# Minibinder variants against the strand edge and adjoining helices of TsaE

The binder covered a surface made of an exposed β-strand edge and a neighbouring stretch of helices and loops, where a nonpolar patch lay beside several charged side chains. This surface belonged to the tRNA threonylcarbamoyladenosine biosynthesis protein TsaE from unclassified Chloroflexota. All structures and binding effects described here were computed, and none was measured.

Target sequence: MSTTLDRLERAVPSRDADATRRLGSALASKARAGDVIALYGELGAGKTQLAKGFAKGLGVQQTVNSPSFVLMAEYPGRLPLFHLDLYRLADASEALAGGLLDERQAEGVTVIEWADRLAGALPAARLDVTLEGTGDDPREIRIQARDDSYVRFLEAAS

Starting minibinder, 91 residues: SRRIHIAIFRRVFDAAYELFPPGEVIVFEMEHDPDEDSAVVSVIKDDGSAILIHVKDGEVTMDVKNRELIPEEAIDELLQTAIDTQDELLQ

Predicted complex (target, then binder):
């Protein structure tokens, strides 16, 4: 069994929204400028709760919401937080051509809800966070470093 | 198109970042209507003022909340940035 796979991945249980937000805050403690955090999971899995916790961990004072029509938002914090919610994105190619991801990502940290909508257009160096579970059920949250520079996030998840 | 709307957001964001002191803008966001080729780019400031740029059907218009709290030069520059971006990308 390869220790490299264990080094690049963690599974974290989460009992409720508070636990999911606390994990988000713990991950934010390791954030550096240029980091990309991609969130995956079904509707209601807790992606927005993780994003709220992450924002709080960056010292963002404003409420981070994901209303159905907001595609892109930026909030000041310890680092600028760039929040993307791609739920309603119909055409990834058009959005990318317009600068959905651009050089400003290097100045702060980007959190992407519904990141699967970008598929192969996601930066190769990133953290993938997959939330499994819905309703009142506990979540299993899988955290995967897609580059060695993201392994520091796994330390925050223990 | 989403390409044009996102480009407007990015360029308005860059302009606002240069026009206002750090920390004065507390939210930059873009709302879109997937059923109508339209978007609203919002610059929301900590004093309760806001600039909302509406992009629809090839038109750029602007609403300003608490306009007296925002320098007119900044308002003019953000509007012109949005118009110029749309004109450039529509060809």
């Amino acid at each position: 069994m390869s220790t490299t796979l264990d080094r690049l991945e963690r599974a974290v249980p989460s009992r409720d929204a508070d636990a999911t937000r606390r994990l988000g805050s713990a991950l934010a403690s390791k954030a550096r400028a240029g980091d990309v955090i991609a969130l995956y999971g079904e509707l209601g899995a807790g992606k927005t709760q993780l994003a709220k916790g992450f924002a709080k961990g960056l010292g963002v004072q404003q409420t981070v919401n994901s209303p159905s029509f907001v595609l892109m938002a930026e909030y000041p914090g310890r680092l600028p937080l760039f929040h993307l919610d791609l739920y309603r994105l119909a055409d990834a190619s058009e959005a990318l051509a317009g600068g959905l991801l651009d050089e400003r990502q290097a100045e702060g940290v980007t959190v992407i809800e519904w990141a699967d909508r970008l598929a192969g257009a996601l930066p190769a160096a990133r953290l993938d966070v997959t939330l499994e579970g819905t309703g009142d059920d506990p979540r299993e949250i899988r955290i995967q470093a897609r580059d060695d520079s993201y392994v520091r996030f796994l330390e925050a998840a223990s | 198109s989403r390409r044009i709307h996102i480009a407007i957001f990015r360029r308005v964001f860059d302009a606002a970042y240069e026009l206002f002191p750090p920390g004065e803008v507390i939210v930059f966001e873009m709302e879109h209507d997937p059923d109508e080729d339209s978007a609203v780019v919002s610059v929301i400031k900590d004093d309760g003022s806001a600039i909302l740029i509406h992009v629809k059907d090839g038109e750029v218009t602007m609403d300003v909340k608490n306009r007296e709290l925002i320098p007119e030069e900044a308002i003019d520059e953000l509007l012109q940035t949005a118009i110029d971006t749309q004109d450039e990308l529509l060809q």

The binder's first strand paired with the target's backbone along F69 to E74. Its first helix lay across target M72 and the segment from E94 to Q105. Each variant was made from the running best, initially the starting design, and every edit refers to a binder position.

## The helix against the target's E94–Q105 segment

The first edit examined was R2->L. Predicted binding was greatly enhanced by it. Near the start of the binder's helix, arginine had only grazed target E94, whereas leucine rested against E94 and A95 and made a backbone hydrogen bond to E94. A compact nonpolar side chain probably suited the surface around that alanine, outweighing the loss of contacts from binder E29 to target V70 and from binder H32 to target R88. The edit was carried forward.

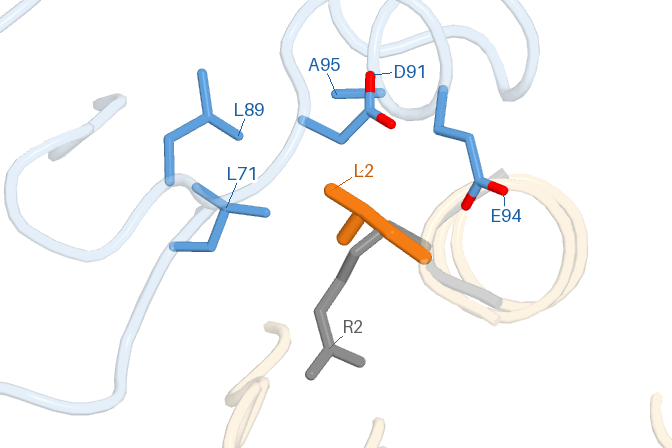
R2->L, with the old side chain in gray, the new one in orange, and target L71, L89, D91, E94 and A95 in blue. Here and below, any dashes link polar atoms that lie close in one sampled model; the discussion ignores those that don't recur across predictions.

Next came R10->K, which tended to worsen modelled binding. From the middle of the helix, arginine had formed a salt bridge with target D102 and hydrogen bonds to the backbone of G99 and L100. Lysine kept all but the bond to L100, perhaps because its single amino group could not span as many acceptors as the broad guanidinium group. The binder kept R10.

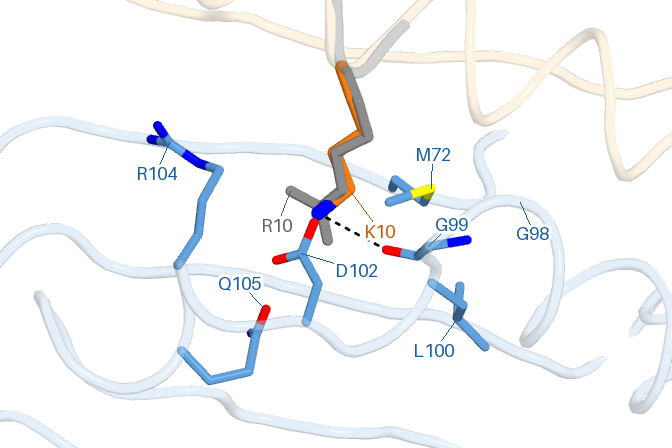
R10->K beside target G99, L100, D102 and R104.

In the modelled complex, the L2->F variant bound far less favorably than the running best. Phenylalanine still touched target A95 and reached V70 and L89, but gave up leucine's contacts with E94. Binder I6 and M30 also lost their hold on target L71, including a backbone hydrogen bond from M30. Despite a few new contacts elsewhere, the larger ring seemed to unsettle the strand pairing, and L2 stayed.

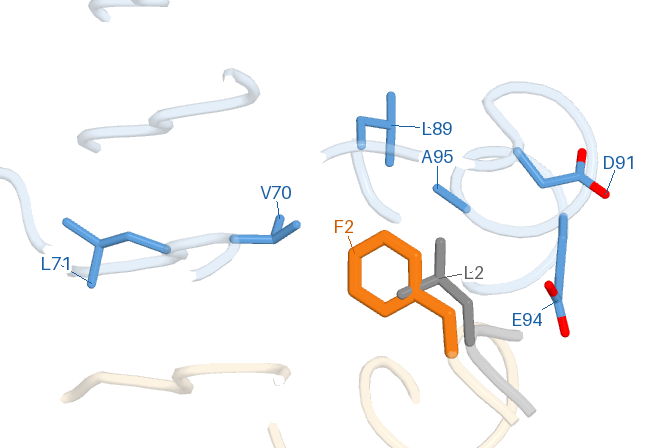
L2->F among target V70, L71, L89, E94 and A95.

Once I6->T was made, the binder was predicted to grip the target more loosely than the running best did. Isoleucine had reached from the helix into a patch formed by target L71, M72, A95, G98, G99 and L100. Threonine touched only G98 through L100. Being smaller and partly polar, it probably filled this nonpolar site poorly, and it was not kept.

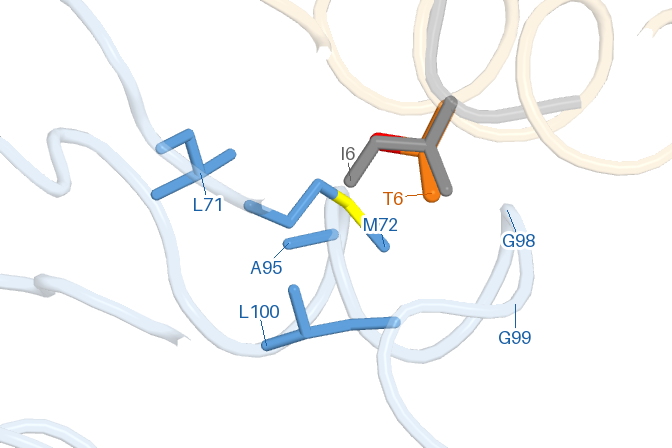
I6->T with target L71, M72, A95, G98, G99 and L100.

## The paired strand and the loop beyond it

The entry for E31->D was a predicted regression from the running best. At this strand position, glutamate and aspartate both lay against target F69 and V70, so the contacts did not explain the difference. The binder retained E31.

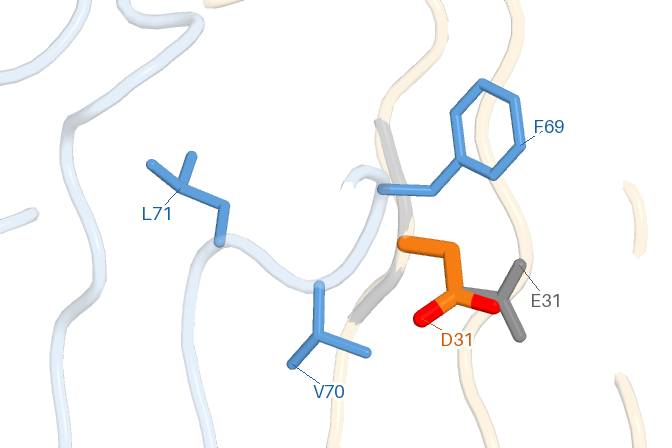
E31->D next to target F69, V70 and L71.

The F28->P variant was compared with the running best, and its computed binding was judged far worse. Phenylalanine had leaned on target E74 and P76. Proline lost P76, although contact and a backbone hydrogen bond with E74 remained. Proline has no amide hydrogen and restricts the backbone, so strain in the paired strand may have added to the loss of the aromatic surface. The edit was dropped.

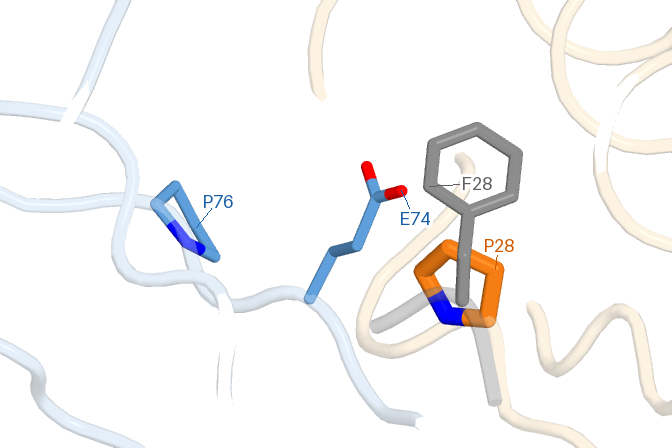
F28->P beside target E74 and P76.

Here I26->L was examined. Predicted binding was essentially unaffected by it. Isoleucine, early in the binder's strand, had touched target Q62, and leucine made a backbone hydrogen bond to that residue instead. Side-chain branching appeared to matter little at this margin of the interface, and the running best kept I26.

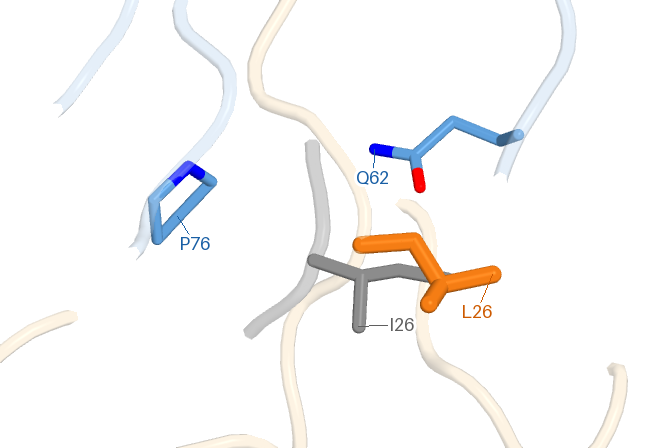
I26->L near target Q62 and P76.

Then came P34->E, which tended to leave modelled binding alone. In the loop after the binder's strand, proline's contact with target R88 gave way to a glutamate contact with A90. The new negative charge formed no salt bridge with that arginine, and the edit was not carried forward.

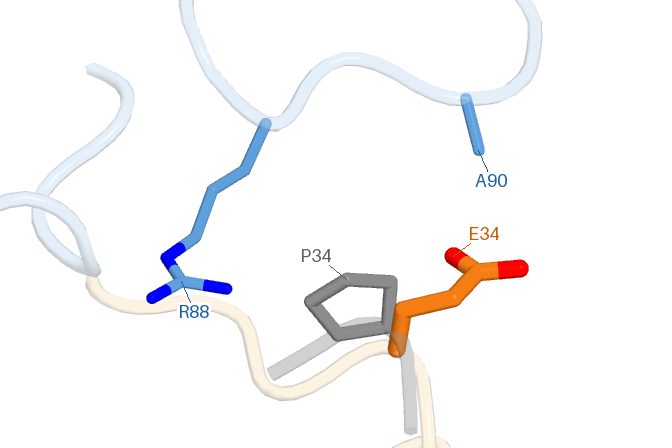
P34->E with target R88 and A90.

## Around the target's D102, F69 and R88 loops

Modelled with the target, the R10->Y variant bound about as favorably as the running best. Tyrosine gave up the salt bridge to target D102 and the bonds to the G99 and L100 backbone. In exchange, it lay against M72, D102 and R104 and hydrogen-bonded to Q105, with no positive charge next to R104. Other gains included a hydrogen bond from binder Y17 to target E74. The two sets of interactions apparently balanced, and R10 remained.

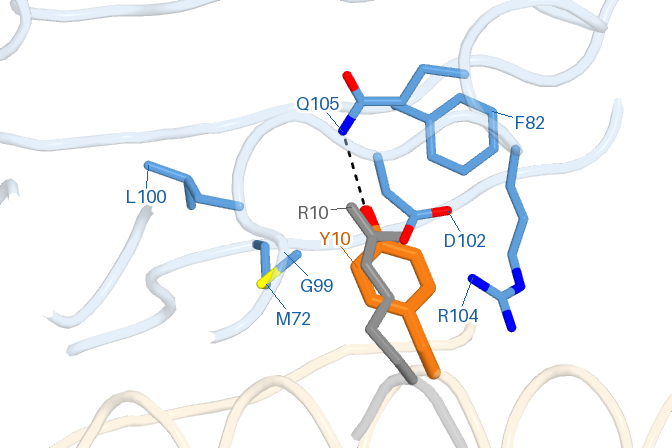
R10->Y among target M72, F82, D102, R104 and Q105.

With E31->F in place, the binder was expected to hold the target about as tightly as the running best did. The ring met target F69 and V70, just as glutamate had. Taken with the aspartate result, this suggested that side-chain reach mattered more than charge here. The running best was unchanged.

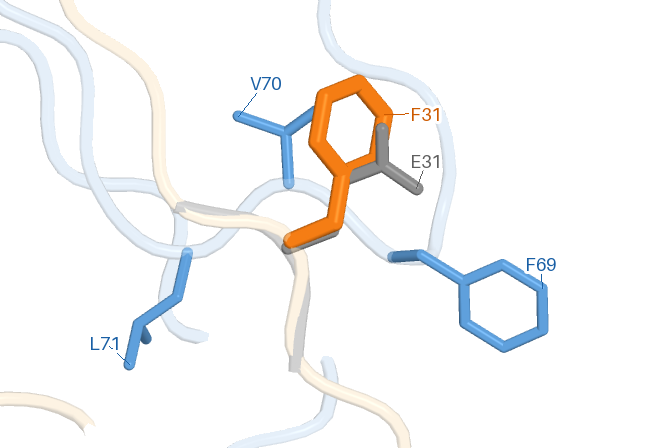
E31->F alongside target F69, V70 and L71.

For R10->I, the prediction was a large regression from the running best. Isoleucine touched target G99 and R104 but could make neither the D102 salt bridge nor arginine's hydrogen bonds to the target backbone. Unlike tyrosine, it offered no polar group or broad ring in return, which probably explained the heavy cost. It was set aside.

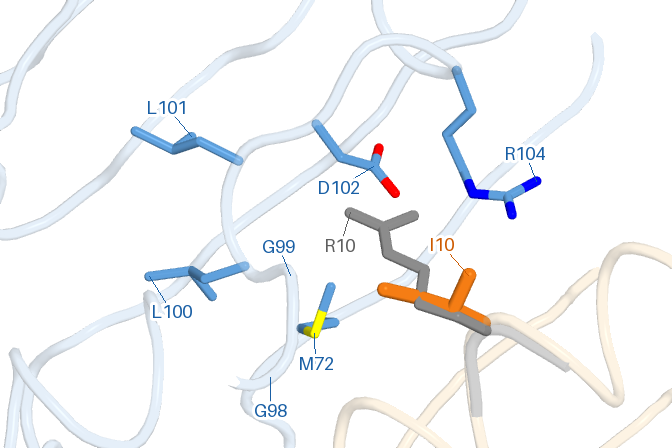
R10->I near target G99, L100, D102 and R104.

Weighed against the running best, the P34->L variant was judged worse in predicted binding. Like glutamate, leucine traded target R88 for A90, and binder E29 also regained target V70. These contacts did not explain why the two substitutions fared differently, though a greasy side chain may have been less suited to this loop. The binder kept P34.

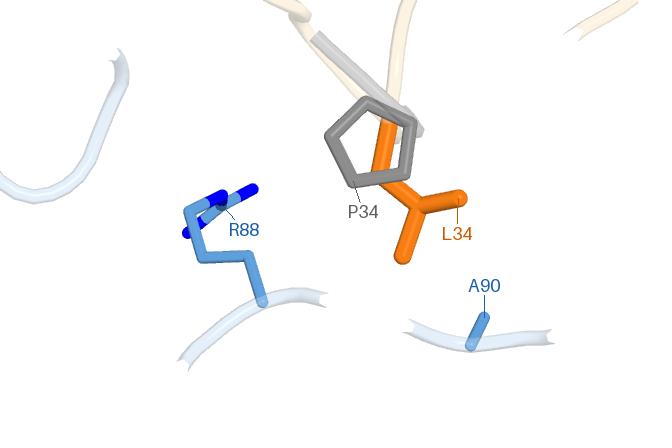
P34->L with target R88 and A90.

R10->Q was examined next. Computed binding was sharply diminished by it. Glutamine hydrogen-bonded to target R104 and the G99 backbone and still touched D102, but the salt bridge and the L100 bond were gone, as was the contact of binder F28 with target E74. Hydrogen bonding alone seemed insufficient without a positive charge or the broad contact of tyrosine. R10 again stayed.

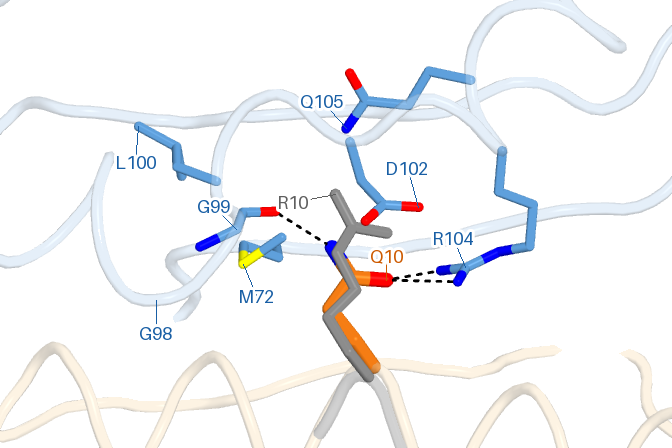
R10->Q beside target G99, L100, D102 and R104.

## The helix face from target G98 to E74

The next edit was I6->N, which tended to worsen modelled binding severely. Asparagine made a hydrogen bond to the backbone of target G98 but lost all of isoleucine's nonpolar contacts. Although some contacts formed elsewhere, binder R3 came away from target E94 and A97, and binder R10 lost its bond to target L100. As with threonine, polarity appeared to be a poor substitute for filling the patch, and I6 was retained.

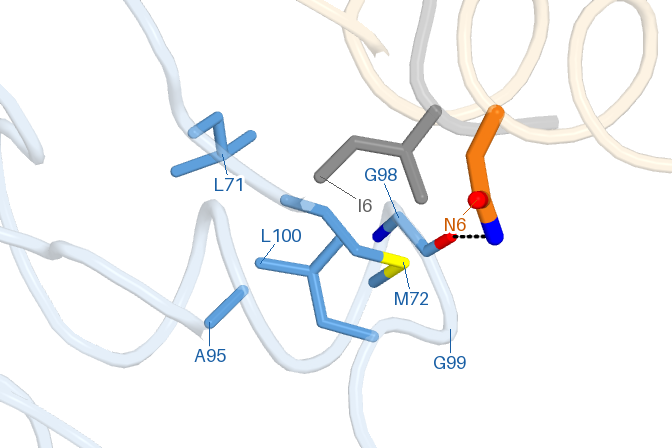
I6->N among target L71, M72, A95, G98, G99 and L100.

In the computed complex, the F13->R variant bound far more favorably than the running best. Phenylalanine had extended from the helix to target E74 and R104. Arginine kept both contacts and added a salt bridge to E74, which probably outweighed the like charge of R104 nearby. Binder Y17 also gained a hydrogen bond to target E74, while binder R10 shifted its hydrogen bonding from the backbone of target G99 and L100 to that of G98 and no longer lay close to R104. The edit joined L2 in the running best.

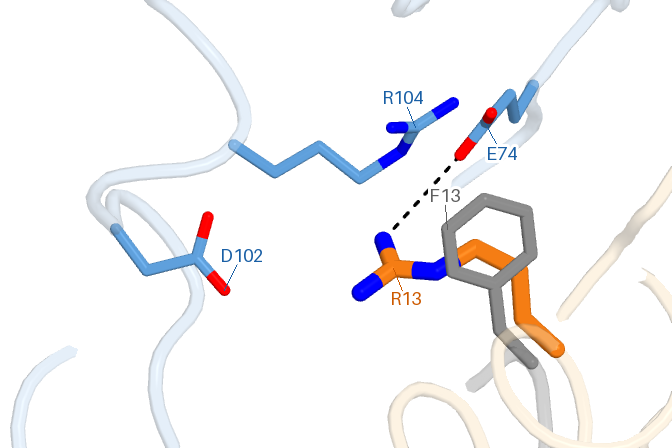
F13->R with target E74, D102 and R104.

Once R13->K was made, the binder was predicted to grip about as tightly as the running best. Lysine preserved the contact and salt bridge with target E74 and stayed near the charge of R104, though it no longer rested against that residue. This supported the inference that positive charge was the useful feature here. R13 was kept.

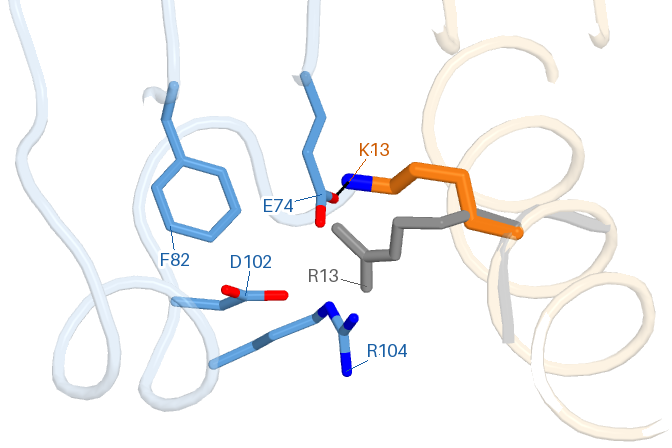
R13->K near target E74, F82, D102 and R104.

## The interface as a whole

The best design overall carried R2->L and F13->R. Its predicted binding was far better than that of the start, and its interface was modelled with confidence.

Final sequence: SLRIHIAIFRRVRDAAYELFPPGEVIVFEMEHDPDEDSAVVSVIKDDGSAILIHVKDGEVTMDVKNRELIPEEAIDELLQTAIDTQDELLQ

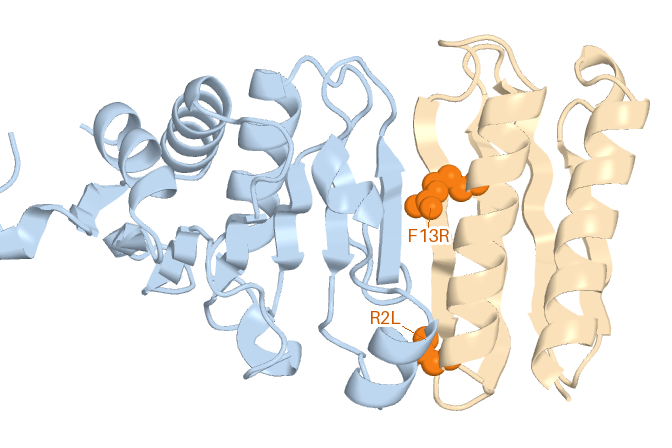
The whole final complex, with the target in pale blue, the binder in pale orange, and the side chains that differ from the start as orange spheres.

On the binder's helix, the predictions favored nonpolar side chains at the start and positive charges further along. Leucine suited position 2, beside target A95, far better than arginine or the bulkier phenylalanine. Isoleucine suited position 6, where polar replacements were costly. Position 10 favored arginine facing target D102, with tyrosine an equal alternative, lysine worse, and isoleucine or glutamine far worse. Position 13 favored arginine or lysine paired with target E74.

Along the binder's strand, the predictions favored intact backbone pairing through F28, M30 and H32. Leucine at 26, phenylalanine at 31 and glutamate at loop position 34 were tolerated without gain. The changes to avoid in this region were aspartate at 31, leucine at 34 and, above all, proline at 28.